# Exploring a minibinder for a pyridoxamine 5'-phosphate oxidase domain protein, swap by swap

The starting design is an 88-residue helical minibinder that rests its first and third helices, along with its tail, against a pyridoxamine 5'-phosphate oxidase N-terminal domain-containing protein.

Target sequence: MTWKSNFEKGKEVVLATSSKDNIPNANIVISLGFVDDKLLVADCQMNNTIKNLKENQNICVVGGYFRIKGKVEIYSSGKYFDLCVKDNSDYKVNNAILITINDIFDLDKITSVE

Starting binder: SSNLSPANRKLKEEAEALVKRIVKEAEELWDKKDDIGEAEYRRQAQALKKELQAMERRVKAWLDREGTEDSRETYKKVRKALLLYFVD

In silico complex, binder last:
């Protein structure tokens, strides 16, 4: 399945978020890959992204020519947080961002991924 | 490891040392953000960002010229620090 390769651990992806007042933000982050079929990202010093996600859990993620839409859970301890710390041991991790995928769109072929 | 020229070894060491210093300083700066205020925080963070961006350009040129494992690894380290601390 080729769409997943665009979000594998180490890939740079765009996170699009918005405030509760619909003010958008976009940011480039490094994917930590898939855990429990969800996408994992570490928050070290996110600012606008983490503020948005705390008041609006909706997220759009772009990797290559694929667009994911989903919802975020934020963890400051536990399994997903520990994985973020393990993969970022030289850095101070503040949160784990775990993304449940609700739909995937192929922006090149202009179709939903099944 | 790899056979590095003296110049490339020096660049790799400079990049790794810079990343370690900038990360430490960025973390210290974040911890005092409330004390110094948002405008001063942004000014100091921008200065740290500019130092890493200058190194990113040097290491990118090395990567583009040679495409070695050491150049890719060094570039990824600089890039990761920029993305974790200075893009949002």
């Amino acid at each position: 399945m080729t769409w997943k390769s665009n979000f594998e651990k180490g890939k740079e992806v765009v996170l699009a978020t918005s405030s509760k007042d619909n003010i958008p933000n976009a940011n480039i982050v490094i994917s930590l890959g898939f855990v429990d079929d969800k996408l994992l990202v570490a928050d070290c010093q996110m600012n606008n992204t983490i503020k948005n996600l705390k008041e609006n859990q909706n997220i759009c993620v772009v990797g290559g020519y694929f667009r994911i839409k989903g919802k975020v859970e934020i963890y400051s301890s536990g399994k997903y947080f520990d994985l973020c710390v393990k993969d970022n041991s030289d850095y101070k991790v503040n949160n784990a961002i775990l993304i449940t995928i609700n739909d995937i769109f192929d922006l090149d072929k202009i179709t939903s991924v099944e | 490891s790899s056979n590095l020229s003296p110049a490339n070894r020096k660049l790799k060491e400079e990049a790794e040392a810079l990343v370690k210093r900038i990360v430490k300083e960025a973390e210290e700066l974040w911890d005092k953000k409330d004390d110094i205020g948002e405008a001063e925080y942004r000014r100091q963070a921008q200065a740290l960002k500019k130092e890493l961006q200058a190194m990113e350009r040097r290491v990118k040129a090395w990567l583009d010229r040679e495409g070695t494992e050491d150049s890719r690894e060094t570039y990824k380290k600089v890039r990761k620090a920029l993305l974790l601390y200075f893009v949002d």

The binder's first helix lies along the target loops carrying Gln45, Tyr91 and Lys92. Its third helix meets the same loops and extends over target strand residues Glu12, Ile28 and Ile30. At the tail, binder Asp88 hydrogen-bonds to the target backbone from Asn47 to Thr49.

All structures and outcomes here are computed predictions, untested by experiment. Each variant is built from and compared with the current lead, initially the starting design.

## A26Y

What happens when Ala26, in the binder's first helix, becomes tyrosine?

Prediction: The swap is predicted to weaken binding. Tyrosine lies against target Gln45 but gives up alanine's backbone hydrogen bond to it. Binder Asp31, Leu84 and Tyr85 also lose polar links to the target loops, suggesting that the bulky ring unsettles the fit.

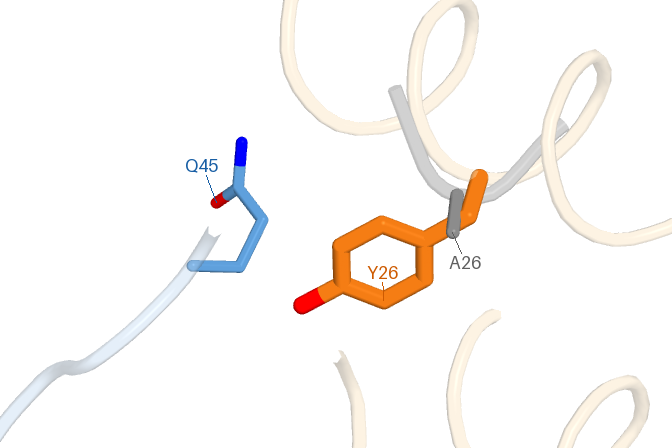
A26Y beside target Gln45, with the old side chain gray, the new one orange and the target blue. Here and below, any dashes link polar atoms that lie close in one sampled model; the text goes by what most predictions agree on, which may be fewer bonds.

## A26S and L83M

How about serine at binder position 26, with methionine replacing Leu83 in the third helix?

Prediction: Predicted affinity falls. Serine adds a hydrogen bond to target Gln45, while methionine keeps leucine's contact with target Ile28 and Ile30 but leaves Glu12. The salt bridge from binder Asp31 to target Lys92 also goes. This variant cannot separate the two swaps.

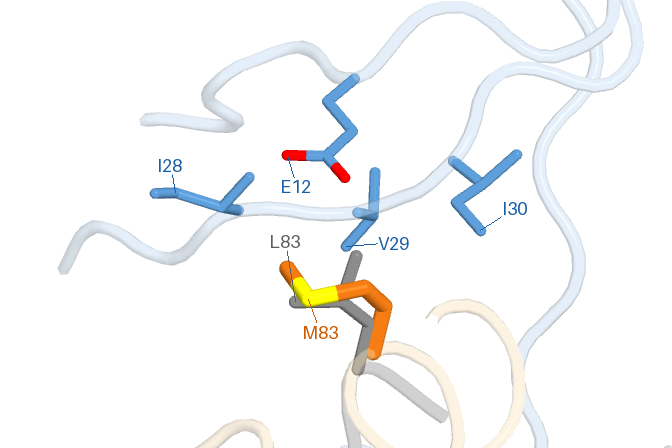
L83M with target Glu12, Ile28, Val29 and Ile30.

## L83P and D88N

What if binder Leu83 becomes proline and the terminal Asp88 becomes asparagine?

Prediction: The pair is predicted to impair binding severely. The binder cannot be placed reliably, so there are no new contacts to read. Proline tends to break helices, and asparagine lacks the negative charge that suits backbone NH groups. Either could contribute.

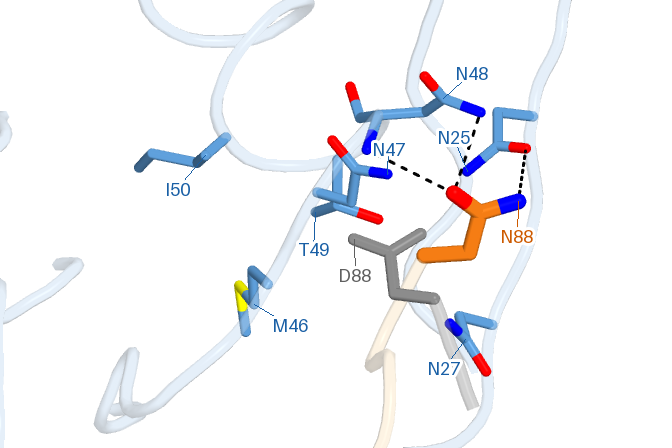
D88N with target Asn25, Asn27 and Met46 through Ile50.

## A26E and E27M

What comes of glutamate at position 26 and methionine at 27 in the binder's first helix?

Prediction: These swaps are predicted to diminish binding. Glu26 trades the backbone hydrogen bond to target Gln45 for a side-chain one. Glu27 had rested on target Lys92 and bonded to its backbone, whereas nonpolar Met27 only grazes Gln45.

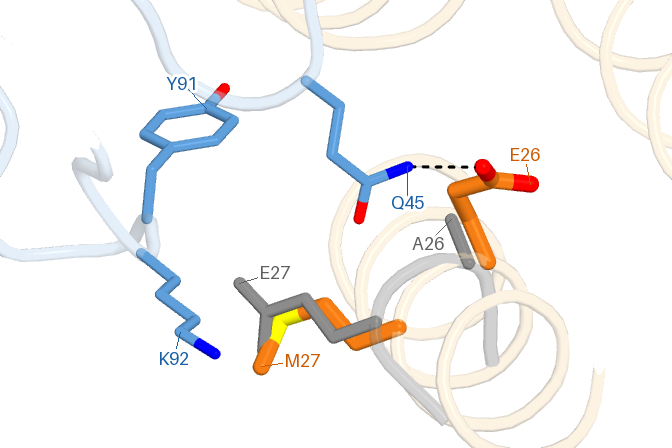
A26E and E27M near target Gln45, Tyr91 and Lys92.

## A26I and K80Q

How does the binder fare with isoleucine at 26 and glutamine replacing third-helix Lys80?

Prediction: Binding is predicted to weaken. Ile26 preserves the backbone bond to target Gln45. Gln80 still touches target Ile30 and Tyr91, but hydrogen-bonds to Tyr91 in place of lysine's partners, target Asn88 and the Asp87 backbone. Lysine's reach and charge may be missed, though isoleucine's bulk could also matter.

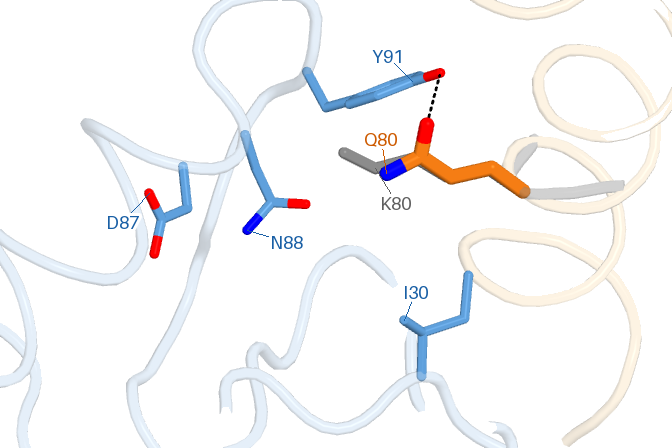
K80Q among target Ile30, Asp87, Asn88 and Tyr91.

## Y41F

Does it matter if Tyr41, in the binder's second helix, sheds its hydroxyl to become phenylalanine?

Prediction: Predicted affinity drops. Tyrosine only brushes target Gln45, and phenylalanine makes no consistent contact. Binder Ala26, Leu84 and Tyr85 nevertheless lose hydrogen bonds to the target loops, so the effect may be indirect.

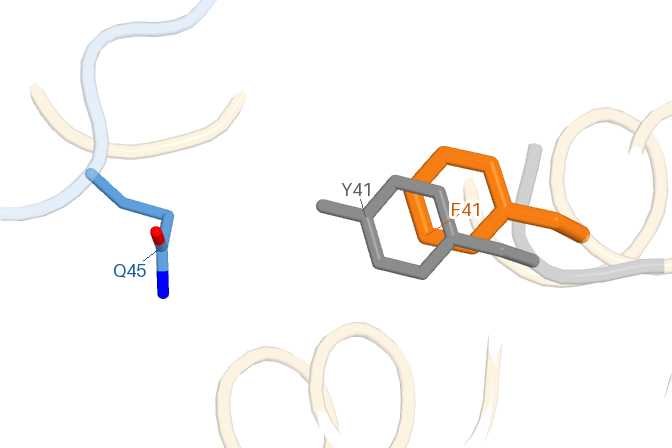
Y41F next to target Gln45.

## K33R

What does arginine do in place of Lys33 in the binder's first helix?

Prediction: Predicted affinity is essentially unchanged. Lysine hardly reaches target Asn47, and the equally positive arginine finds no lasting partner, as might be expected at the interface's edge. The starting design remains the current lead.

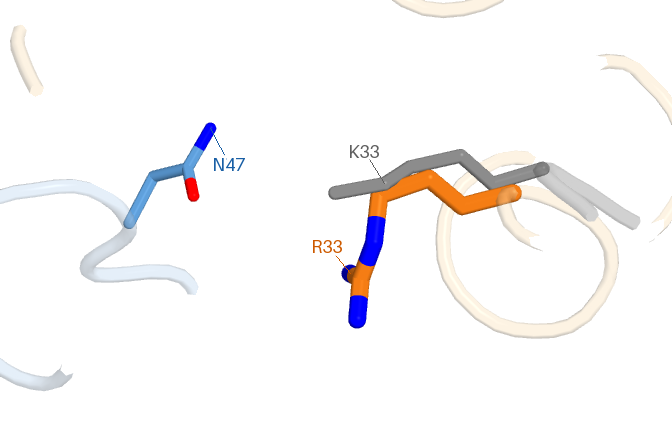
K33R near target Asn47.

## V19F and K80L

What follows when the binder's first-helix Val19 becomes phenylalanine and Lys80 becomes leucine?

Prediction: Predicted affinity falls steeply, and no dependable bound arrangement emerges. Val19 had no regular target contact, so a large ring there might disturb the binder's own fold. Leucine cannot supply lysine's side-chain hydrogen bonds. Neither explanation is tested separately.

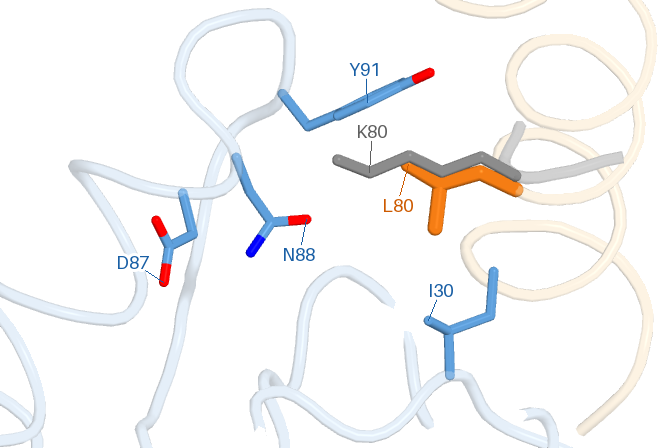
K80L with target Ile30, Asp87, Asn88 and Tyr91.

## V23I

What is the effect of lengthening the binder's first-helix Val23 to isoleucine?

Prediction: This swap is predicted to strengthen binding. Both residues sit against target Tyr91, and the extra carbon may fit its ring more snugly. New hydrogen bonds join binder Glu38 to target Asn47 and the binder's Ala81 backbone to Tyr91. This variant becomes the current lead.

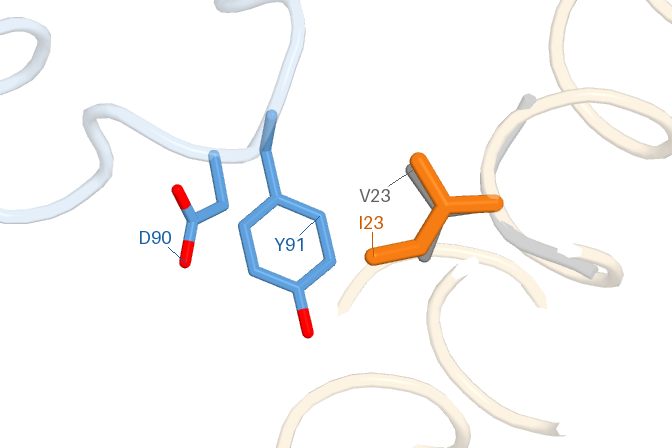
V23I beside target Asp90 and Tyr91.

## E27Y

With Ile23 in place, what if binder Glu27 becomes tyrosine?

Prediction: Tyrosine is predicted to diminish binding sharply. Glu27 only skims the target in the current lead, while Tyr27 presses against target Tyr91 and Lys92 and bonds to the Lys92 backbone. However, binder Tyr85 loses its own bond to that backbone and its contact with target Cys44, and binder Glu38 releases target Asn47. The new ring may compete with an established contact.

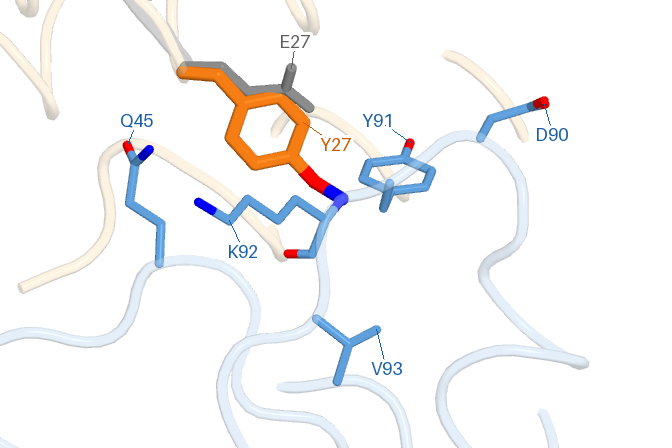
E27Y with target Gln45 and Asp90 through Val93.

## A26S

How does serine at binder position 26 do as a single swap?

Prediction: Predicted affinity rises. Serine retains the backbone bond to target Gln45 and adds one through its small hydroxyl side chain. In the tail, binder Val87 gains contact with target Met46, and binder Asp88 bonds to target Asn27. This casts suspicion on L83M in the earlier pairing, although that variant lacked Ile23. Ser26 joins the current lead.

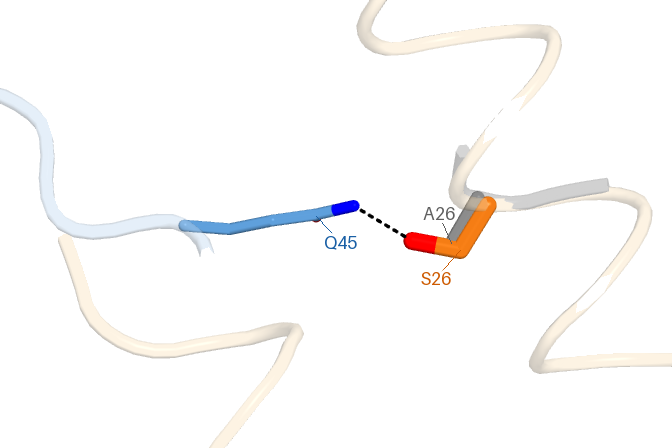
A26S alongside target Gln45.

## K80L and V87I

What happens with leucine at binder position 80 and isoleucine replacing Val87 in the tail?

Prediction: Together they are predicted to weaken binding greatly. Leu80 still lies against target Ile30 and Tyr91, but the hydrogen bonds to target Asp87 and Asn88 vanish. Binder Ile87 keeps target Met46 and loses Asn27. Every replacement of Lys80 has accompanied a setback, though always with a second swap present.

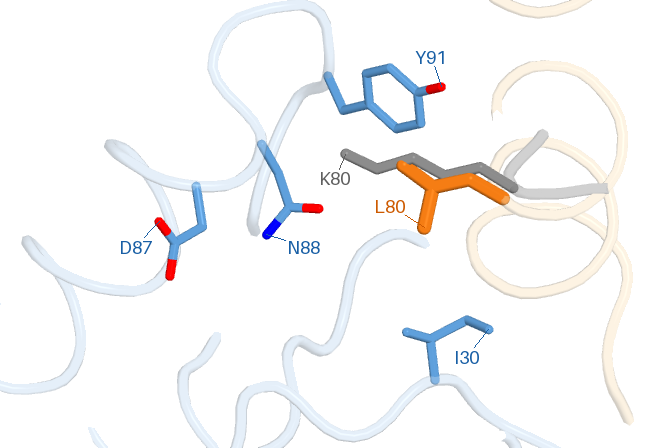
K80L amid target Ile30, Asp87, Asn88 and Tyr91.

## R43A and D70P

What about turning the binder's second-helix Arg43 into alanine and third-helix Asp70 into proline?

Prediction: The combination is predicted to impair binding. Neither position consistently touches the target before or after, though binder Val87 loses contact with target Met46. The contacts explain little here, and a disturbance of the binder's helices is one possibility.

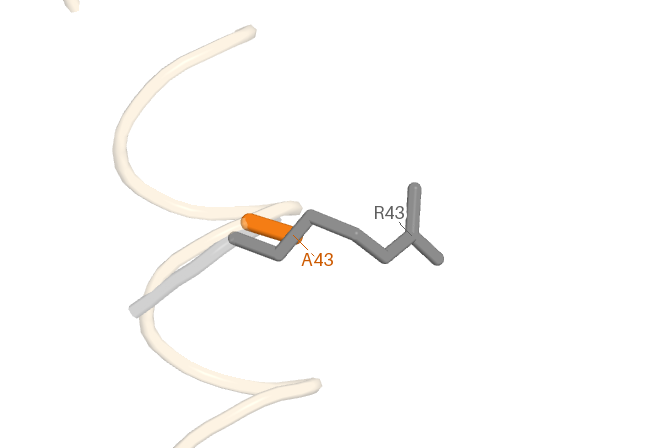
R43A, with no target residue close enough to draw.

## G67N

Does asparagine in place of the binder's loop residue Gly67 make a difference?

Prediction: Predicted affinity holds about level. Neither residue engages the target, and the loop appears to tolerate a side chain here. The swap is not carried forward.

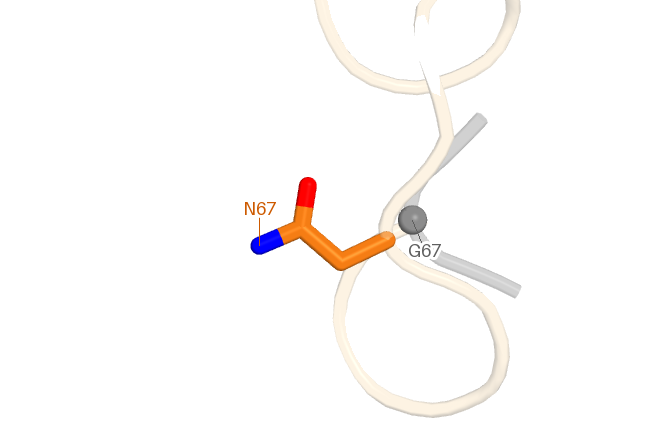
G67N, with no target residue near enough to show.

## I23L and K33R

How does the binder respond to leucine at 23 combined with arginine at 33?

Prediction: The pair is predicted to boost binding. Leucine takes over isoleucine's contact with target Tyr91, while arginine gives up lysine's faint touch on target Asn47. K33R was neutral in the starting design, which hints that leucine's shape is responsible. The contacts do not explain the gain, since binder Ser26 loses its backbone bond to target Gln45 and binder Ala81 no longer nestles against Tyr91. Both swaps enter the current lead.

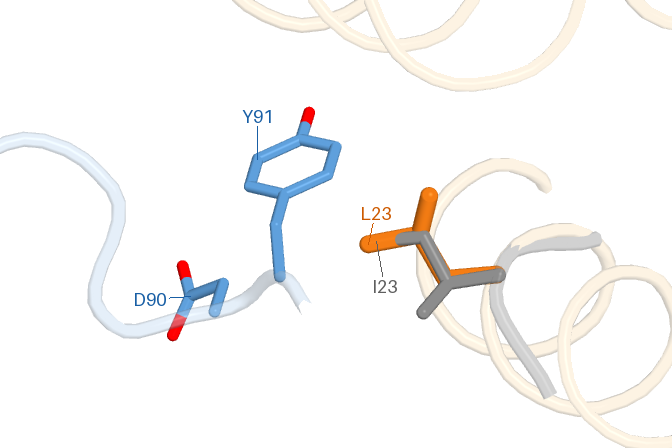
I23L next to target Asp90 and Tyr91.

## L84F

What if Leu84, in the binder's third helix, becomes phenylalanine?

Prediction: Predicted affinity declines. The ring keeps leucine's contacts with target Cys44, Gln45 and Tyr91 and also reaches Ile30 and Asn88. Binder Lys80, however, loses its bond to the target's Asp87 backbone, perhaps because the ring crowds it. Leu84 stays.

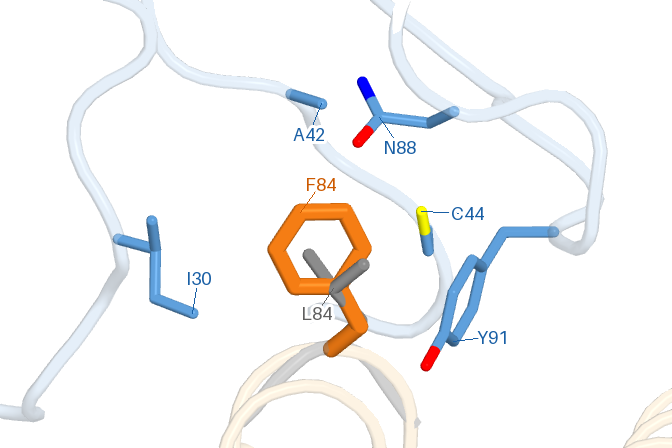
L84F among target Ile30, Ala42, Cys44, Asn88 and Tyr91.

## The resulting design

The best design overall carries V23L, A26S and K33R. Its modelled interface is confident, and its predicted binding is much stronger than that of the starting design.

Final binder: SSNLSPANRKLKEEAEALVKRILKESEELWDKRDDIGEAEYRRQAQALKKELQAMERRVKAWLDREGTEDSRETYKKVRKALLLYFVD

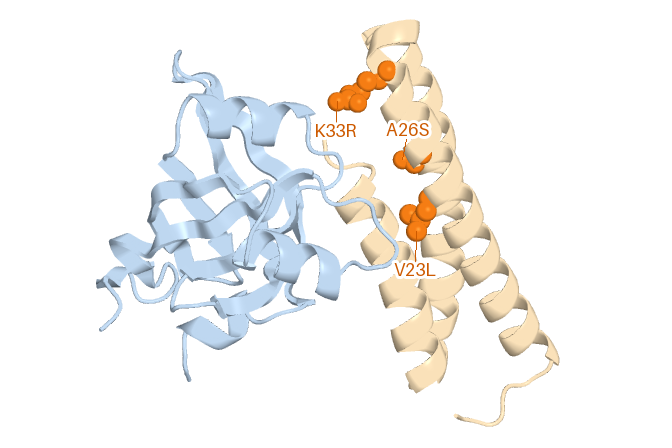
The final complex, with the target pale blue, the binder pale orange and side chains that differ from the start as orange spheres.

## What this target wants

On the binder's first helix, the predictions favor an aliphatic side chain larger than valine at 23, against target Tyr91, and a small hydrogen-bonding serine at 26, facing target Gln45. Binder Trp30 also covers Gln45, while acidic Glu27 and Asp31 meet target Lys92.

On the third helix, the favored design keeps positively charged Arg79 for target Glu12, and Lys80 for target Asn88 and the Asp87 backbone. Leucines at 83 and 84 supply nonpolar packing, and binder Tyr85 bonds to the target's Lys92 backbone. In the tail, Val87 rests on target Met46, and Asp88 caps the target helix beginning at Asn47. The evidence for binder positions 80, 83, 87 and 88 comes from paired swaps, and that for 30, 31, 79 and 85 from contacts alone.

The predictions argue against aromatic rings at binder positions 26, 27 and 84, against removing the binder's Tyr41 hydroxyl and, less directly, against proline in the third helix. They favor modest changes that preserve most of the existing hydrogen bonds, since a larger side chain can touch more of the target and still cost its neighbors their hold.